# Mutational analysis of an antibody Fv against a Nudix hydrolase domain

The surface covered by this antibody Fv lies mainly on β-strands of its target, a Nudix hydrolase domain-containing protein from Chloroflexota. It offers aromatic and aliphatic side chains alongside exposed backbone groups, and extends onto neighbouring helices and loops.

Target sequence: MPQRDIRYQAAIVRDHHVLLVKVYDRTNGHQFWIFPGGGREPDEDAEACVRREVHEETSLTVIVERLLWVTPDIPEGGYTWLHTYLCRVVTGEARPGSDPDDAHDELATIRDVAWFDLRDPAQWNPELAAAKATPPLLHQLRSLLGYAS

Starting design: VH: QVQLPESGPRLVKPSETLSLTCSVSGESDFWLNASWTWIRQHPGKGLEWIGNIFFFGITRYSPSLKTRLTISIDTSKNQFYLRLNSATAADTAVYYCARQDLLVSDDITLPEGMRVWGQGTTVTVSS VL: DIVMTQSPLSLPVTPGEPASISCRSSQSLLYKYGYNLLDWYLQKPGQSPQLLIYLASKRDSGVPDRFSGSGSGTYFTLKISRVEAEDVGVYYCMQSFQAPHTFGQGTKVEIK

Predicted starting complex, target first:
Amino acid sequence: MPQRDIRYQAAIVRDHHVLLVKVYDRTNGHQFWIFPGGGREPDEDAEACVRREVHEETSLTVIVERLLWVTPDIPEGGYTWLHTYLCRVVTGEARPGSDPDDAHDELATIRDVAWFDLRDPAQWNPELAAAKATPPLLHQLRSLLGYAS
Amino acid sequence: QVQLPESGPRLVKPSETLSLTCSVSGESDFWLNASWTWIRQHPGKGLEWIGNIFFFGITRYSPSLKTRLTISIDTSKNQFYLRLNSATAADTAVYYCARQDLLVSDDITLPEGMRVWGQGTTVTVSS
Amino acid sequence: DIVMTQSPLSLPVTPGEPASISCRSSQSLLYKYGYNLLDWYLQKPGQSPQLLIYLASKRDSGVPDRFSGSGSGTYFTLKISRVEAEDVGVYYCMQSFQAPHTFGQGTKVEIK
């Protein structure tokens, strides 16, 4: 059963690369790459949520440009819906952040961050390329941003 | 002016796979913020929701058909598909495809009505 | 599964008179912010279904204002203030609150 309604997540794009975070999911013991994001806090609008989650998880300060898509979460996920926003970096260098106040229970453990080249999916690392959840979303991002021929 | 024509064989032999295609006219981002639905109607009966798919491939199926049913999508061909394995005479029906919009805001997402329907295609399962 | 029950199943009408169709759900269709996830469709003879009302009370674009929807929770009503000959067909309610989405049995409206 999903614990929350909407995950607000960021497609952070810079220099033809998108930033993903690698999380440890304590509910099933797996590690996987996902867009940075999480749930809203009380009285927080969606864009503020995205900026806060990005900063907490990646140390980046971003501007939210627009909503890209809405889709159901996967059955194993902790949310009913995923809202994904296009973001641009304002300042900072991506690195795993600490999450002192918004742990998302067991799912808040960030193990890594990395930039993935939107121009060439063949070069994505094997762990991302073999995953079921994130690569279809990355291919849709490629299409929306003009990287798919 | 969105259209959703259904196509596929109109006669299917028992035990074979019933396969239908819904062709989608529209802009390239038309697939977003919606679910893509199959509905059937047995002769002289009401409407039955079969299942749906979201463009990332997440599906929901009617429990009575789930073990035989596959819905899939190919946005590069502007199509989504219905496959129902091990067909029987009980699968004889008119099949419709439809688009159900999502209402999306900062703090809510929910399904709205199905505004666009195909014309329907009759499939008969008979030897 | 949410069971949707329509009443009446057959509704002969005289043109110019009002008509009313009810739909009951086996559980509440009320979602956040007062939205009820209930639609009404009309299937005219020989045609695909067409949306009339969504979210219990909202008319789809192009639907005449003689059609109105109301209700909340588990009980919903579609009303036609003055039936016209073109309104004949089978009316269905449908819930999208949870999968499997389910239709009522249909209400056949015909001119008597």

All structures and changes in binding described here are computational predictions, and none has been confirmed by measurement. Binder residues carry the prefix H: (heavy chain) or L: (light chain), while target residues have none. Numbering is sequential along each chain. Each variant is built on, and compared with, the current lead, initially the starting design.

## 1. Positions H:55 and H:104

The first variant combines F to M at position H:55 with V to N at H:104. H:F55 rests against W69 and Q140, and H:V104 against V70. For predicted binding, the pair is neutral, and the lead is unchanged.

H:M55 retains only Q140, H:N104 still meets V70, and L:Y31 loses its hydrogen bond to D5. The remaining packing may suffice, although opposing effects could also cancel.

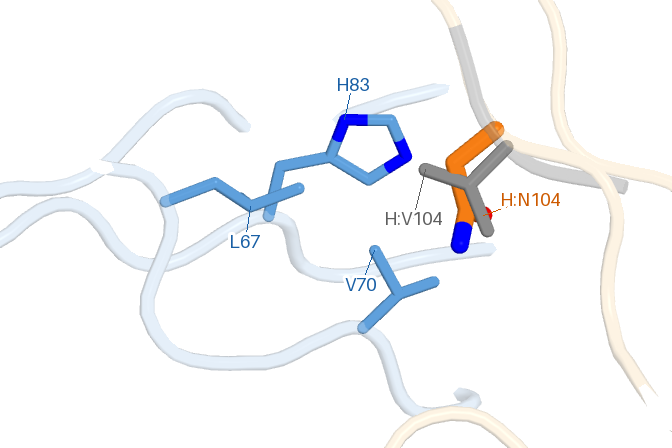
V to N at H:104 beside L67, V70 and H83, with the old side chain gray, the new one orange and target residues blue. Throughout, dashed lines are the polar contacts of just the one model drawn; the text counts only contacts that most of the models share.

## 2. Position L:32

K to R at position L:32 replaces a lysine that forms a salt bridge with D5. Predicted binding holds steady, and the mutation is set aside. Arginine keeps the bridge and also packs against D5, suggesting that either positive side chain serves.

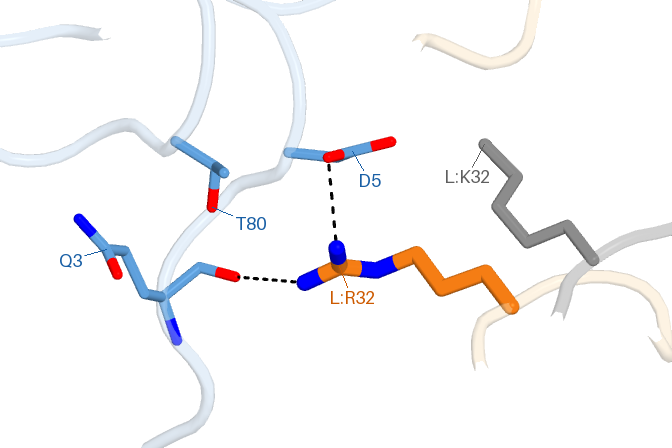
K to R at L:32, with target Q3, D5 and T80.

## 3. Positions H:33 and H:60

N to R at position H:33 accompanies R to S at H:60. H:N33 hydrogen-bonds to the V70 backbone, while H:R60 only grazes P72. The substitutions are neutral with respect to computed affinity and are not retained.

H:R33 trades its hydrogen bond for packing on L67, H:S60 makes no lasting contact, and L:Y31 loses its bond to D5. Compensation may come from H:L32, which gains a main-chain hydrogen bond with V70, and H:L102, which now touches that residue.

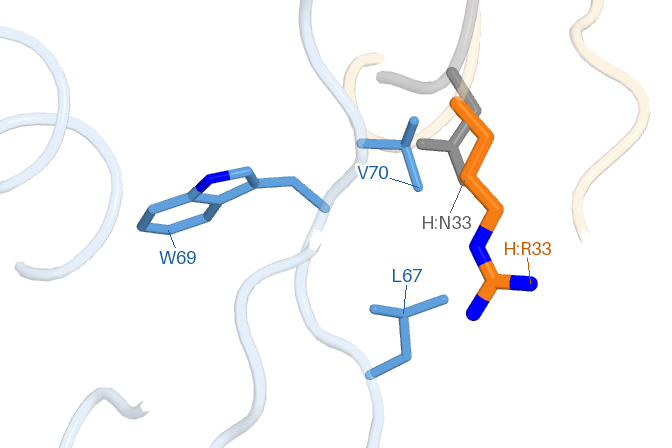
N to R at H:33, with target L67, W69 and V70.

## 4. Positions H:54, H:56, H:106 and H:109

The mutations are F to L at position H:54, F to A at H:56, D to T at H:106 and T to L at H:109. H:F54 contacts P72 and W81, and H:F56 spans W69, T71, L137 and Q140. H:D106 touches A46 and makes a backbone hydrogen bond to Y8. H:T109 lies against V70 and W81, hydrogen-bonding to H83 and, through its backbone, to W81.

Modelled binding is far weaker than in the current lead, which stands. The variant cannot be placed reliably on the target. Disturbed aromatic packing and hydrogen bonding are plausible causes, but cannot be separated.

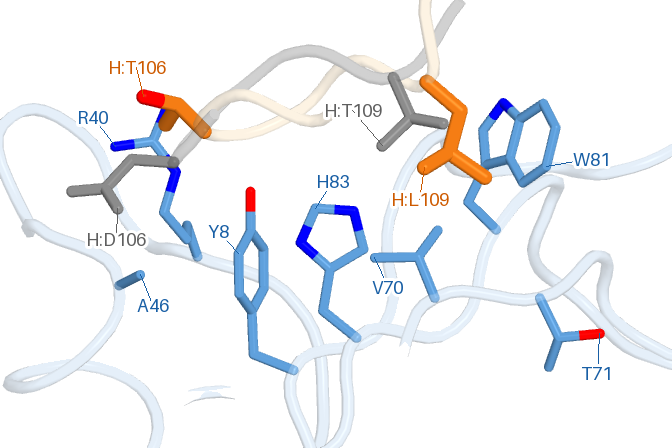
D to T at H:106 and T to L at H:109, laid onto the earlier pose near target Y8, A46, V70, W81 and H83.

## 5. Positions H:33, H:54, H:102 and H:109

This variant carries N to Y at position H:33, F to M at H:54, L to M at H:102 and T to K at H:109. H:L102 packs against W81, and the other original residues together engage V70, P72, W81 and H83.

Predicted affinity declines sharply, and the variant is dropped. No dependable binding geometry emerges. A long, charged lysine may fit poorly where threonine sits, although any of the mutations could contribute.

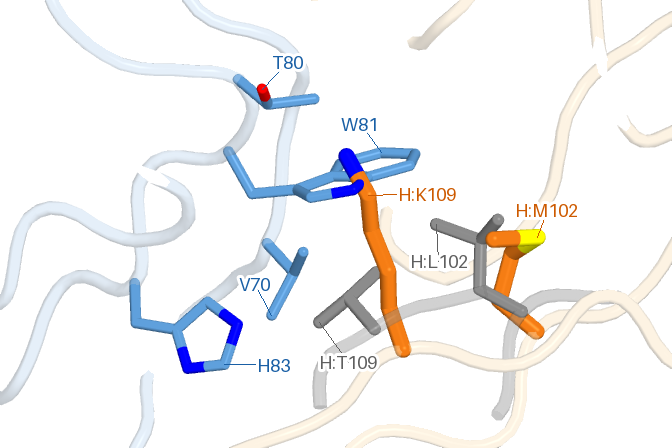
T to K at H:109 and L to M at H:102, laid onto the earlier pose near target V70, T80, W81 and H83.

## 6. Position H:104

V to I at position H:104 enlarges a CDR-H3 side chain that touches V70. The mutation is predicted to benefit binding, and this variant becomes the current lead.

Isoleucine keeps the same partner, while H:L32 loses contact with L144. The added carbon may improve the hydrophobic fit against V70, but the contacts alone do not explain the gain.

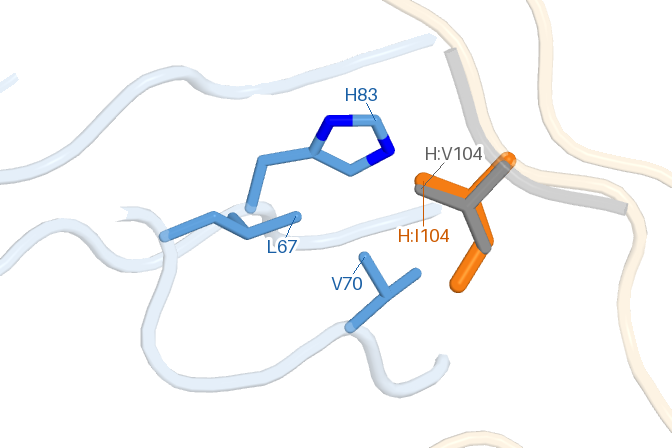
V to I at H:104, with target L67, V70 and H83.

## 7. Positions H:56 and H:102

F to Y at position H:56 is paired with L to M at H:102. In the current lead, H:F56 contacts W69, T71 and L137, and H:L102 contacts V70 and W81. Computed binding deteriorates, so neither is kept.

H:Y56 leaves W69, lies against T71, P72, P136 and L137, and hydrogen-bonds to the P72 backbone. H:M102 retains only W81. The new interactions may fail to repay the hydrophobic packing lost at W69 and V70.

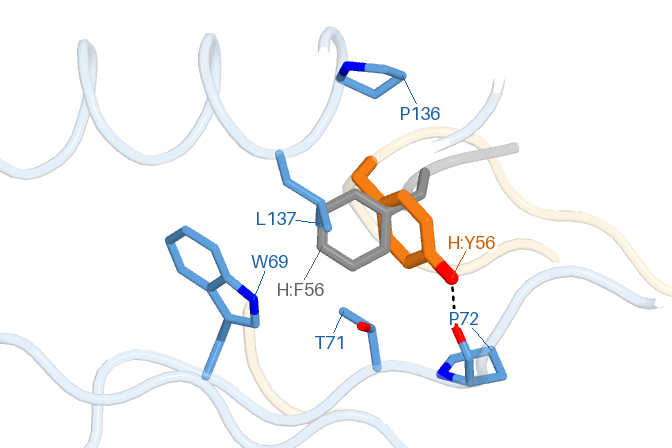
F to Y at H:56, with target W69, T71, P72, P136 and L137.

## 8. Positions H:28 and L:32

S to T at position H:28, which has no stable target contact, joins K to R at L:32, the salt-bridge partner of D5. The substitutions leave expected affinity about the same, and the lead stands. H:T28 remains unengaged, and L:R32 keeps the bridge while leaning on D5, so the interface chemistry probably changes little.

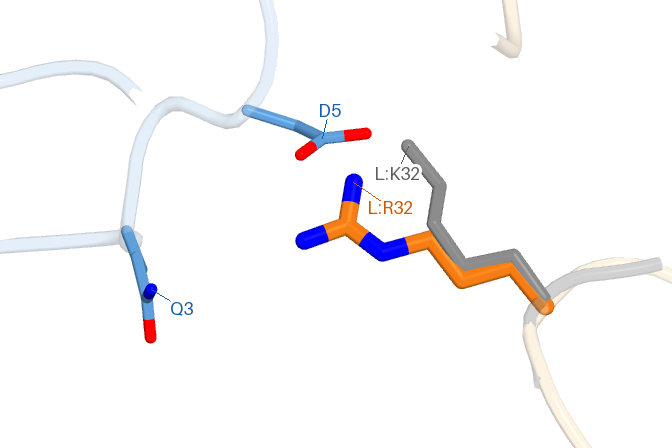
K to R at L:32, with target Q3 and D5.

## 9. Position H:54

F to I at position H:54 replaces the CDR-H2 ring lying against P72 and W81. Predicted binding is much weaker than in the current lead, and the mutation is discarded.

No reliable arrangement of the complex is obtained. Because this mutation stands alone, the loss belongs to H:54, where a branched aliphatic group probably cannot reproduce a flat ring's packing against proline and tryptophan.

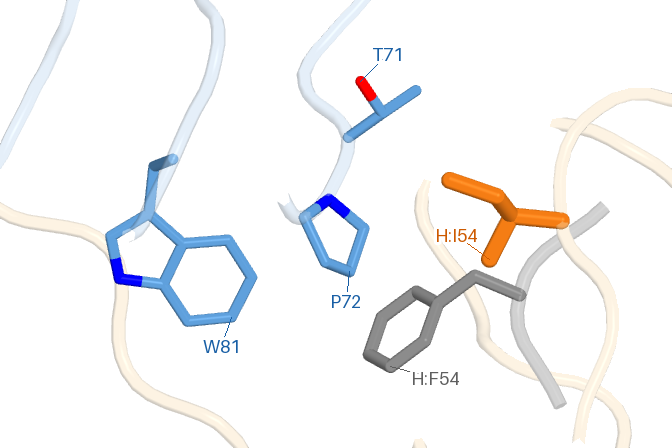
F to I at H:54, with target T71, P72 and W81.

## 10. Positions H:56 and H:107

F to T at position H:56 comes with D to E at H:107. The phenylalanine touches W69, T71 and L137, and the aspartate forms a salt bridge with R40. Modelled affinity improves, and both mutations enter the lead.

H:T56 packs against T71 and hydrogen-bonds to it, whereas H:E107 loses the bridge and merely brushes D5, I6, Y8 and R40. H:F55 gains contacts with W69 and T71, and H:L32 recovers L144. A smaller polar residue at H:56 may let these hydrophobic groups settle closer, though neither mutation is tested alone.

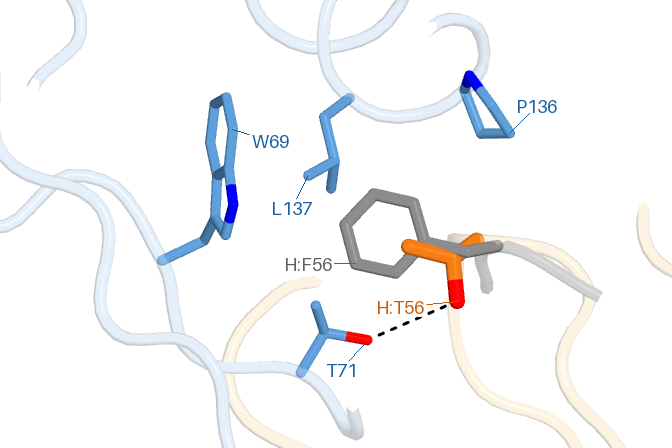
F to T at H:56, with target W69, T71, P136 and L137.

## 11. Positions H:32, H:55, H:58 and H:108

The mutations are L to M at position H:32, F to R at H:55, I to E at H:58 and I to V at H:108. H:L32 contacts W69, Q140 and L144, while H:F55 covers W69, T71, L137 and Q140. H:I58 meets P72 and I74, and H:I108 skims I6. The combination is detrimental to predicted binding and is not adopted.

H:R55 hydrogen-bonds to Q140 and S143 but packs only against Q140, which H:M32 no longer reaches. H:E58 and H:V108 keep their partners. Likely costs are the lost aromatic cover and a carboxylate beside nonpolar P72 and I74.

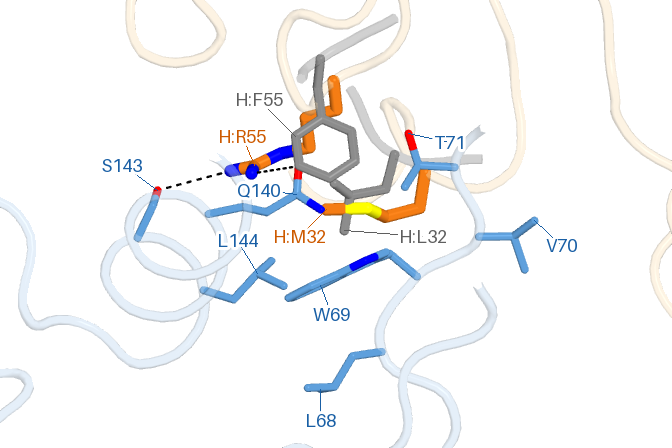
F to R at H:55 and L to M at H:32, near target W69, T71, Q140, S143 and L144.

## 12. Position H:105

S to A at position H:105 removes the hydroxyl from a residue in marginal contact with H83. Computed binding holds steady, and the lead keeps serine. Alanine touches H83 just as lightly, suggesting that the hydroxyl contributes little.

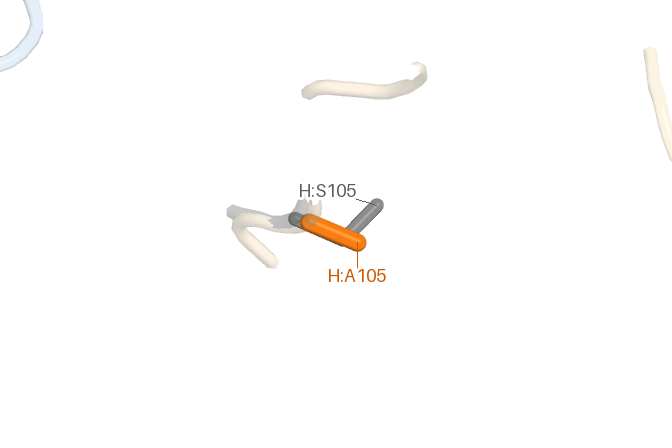
S to A at H:105, with no target residue near enough to be drawn.

## 13. Position H:54

F to I at position H:54 recurs, now alongside H:T56 and H:E107, with the original ring still against P72 and W81. The substitution greatly reduces predicted affinity and is rejected.

H:I54 contacts T71 and P72 but not W81. H:T56 loses both its packing and its hydrogen bond with T71, and H:I58 loses P72. The ring therefore appears both to reach W81 and to position the surrounding loop.

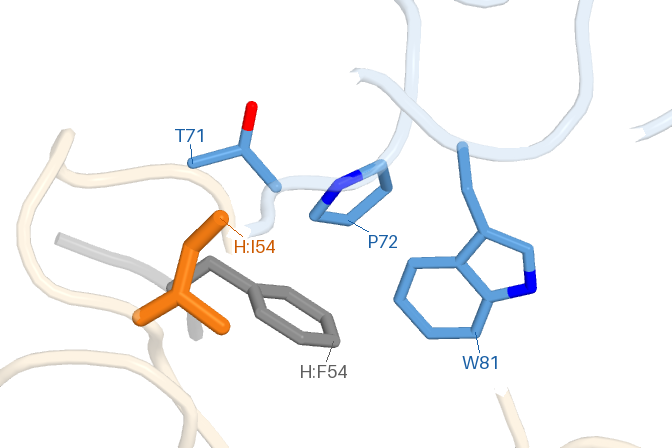
F to I at H:54, beside target T71, P72 and W81.

## 14. Positions H:32, H:58, H:60 and H:104

This variant combines L to F at position H:32, I to K at H:58, R to I at H:60 and I to F at H:104. Beforehand, H:L32 touches W69, Q140 and L144, H:I58 meets P72 and I74, H:R60 grazes P72, and H:I104 rests on V70. The modelled association is far weaker than in the current lead, which is retained.

H:F32 keeps its partners, H:K58 loses I74, and H:I60 has no persistent contact. H:F104 adds L67 and H:N33 gains packing on V70, but H:T109 loses V70 and H:T56 its hydrogen bond to T71. The larger rings may displace their neighbours, and charge may be unsuitable at H:58.

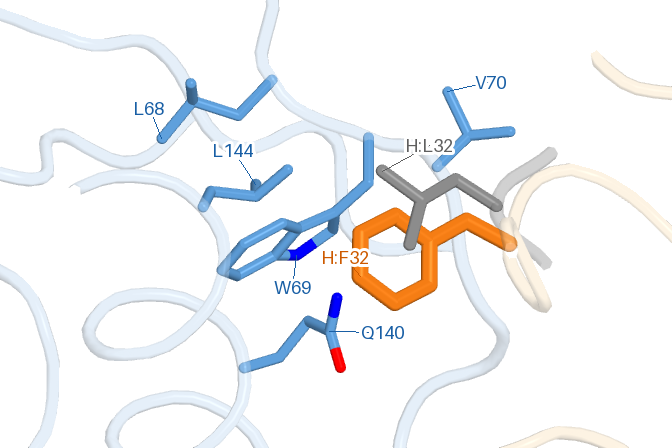
L to F at H:32, with target L68, W69, V70, Q140 and L144.

## 15. Positions H:54, H:56, H:60 and L:32

The mutations are F to Y at position H:54, T to N at H:56, R to Y at H:60 and K to R at L:32. The outgoing residues respectively pack against P72 and W81, hydrogen-bond to T71, brush P72 and pair with D5. Predicted affinity improves, and all four pass into the lead.

H:Y54 preserves the aromatic contacts, while H:N56 touches T71 and hydrogen-bonds to the P72 backbone. H:Y60 stays peripheral, and L:R32 adds packing to its salt bridge. Asparagine may offer the backbone bond seen with H:Y56 without the bulk. No single mutation can be credited, although the earlier neutrality of L:R32 points toward the heavy chain.

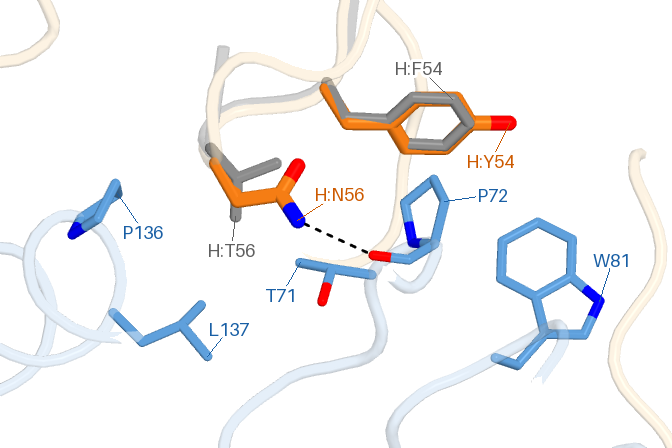
T to N at H:56 and F to Y at H:54, with target T71, P72, W81, P136 and L137.

## 16. Position L:31

Y to L at position L:31 alters a residue that now only skims D5. For predicted binding, the mutation is neutral, and it is not kept. L:L31 makes no sustained contact and H:L32 loses W69, suggesting that neither lost interaction matters much here.

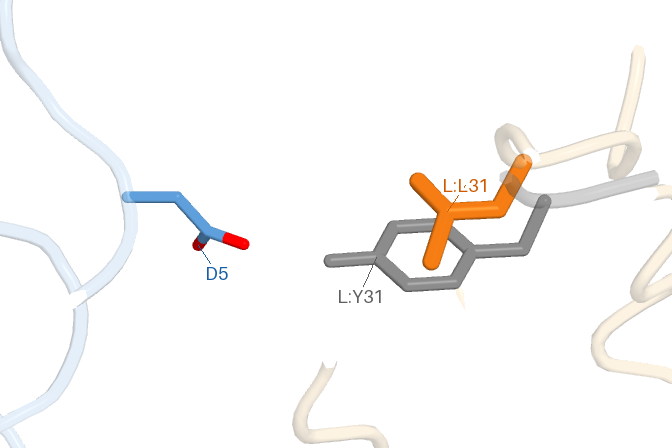
Y to L at L:31, with target D5.

## The resulting design and the target's preferences

Variant 15 is the best design overall, with far better predicted binding than the start. It carries H:Y54, H:N56, H:Y60, H:I104, H:E107 and L:R32.

Final design: VH: QVQLPESGPRLVKPSETLSLTCSVSGESDFWLNASWTWIRQHPGKGLEWIGNIYFNGITYYSPSLKTRLTISIDTSKNQFYLRLNSATAADTAVYYCARQDLLISDEITLPEGMRVWGQGTTVTVSS VL: DIVMTQSPLSLPVTPGEPASISCRSSQSLLYRYGYNLLDWYLQKPGQSPQLLIYLASKRDSGVPDRFSGSGSGTYFTLKISRVEAEDVGVYYCMQSFQAPHTFGQGTKVEIK

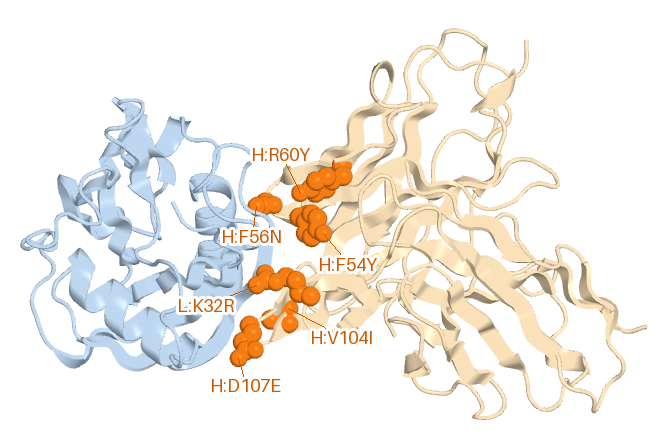
The final complex, with the target pale blue, the binder pale orange and side chains that differ from the start as orange spheres.

The predictions favor heavy-chain packing around W69 to P72 and W81. The clearest preferences, each isolated by a single mutation, are an aromatic ring over isoleucine at H:54 and isoleucine over valine at H:104. Combined mutations suggest a compact hydrogen-bonding residue at H:56, supported by hydrophobic residues at H:32, H:55, H:58 and H:102. H:N33, H:D106 and H:T109 supply further hydrogen bonds, although their individual worth is unresolved. At the edge, either lysine or arginine at L:32 complements D5, and the salt bridge to R40 appears dispensable.

The predictions argue most firmly against losing the ring at H:54. More tentatively, they disfavor charge at H:55 or H:58, larger replacements for H:T109, and simultaneous aromatic bulk at H:32 and H:104. Added hydrogen bonds do not by themselves improve predicted binding, and appear most useful when the surrounding hydrophobic packing is preserved.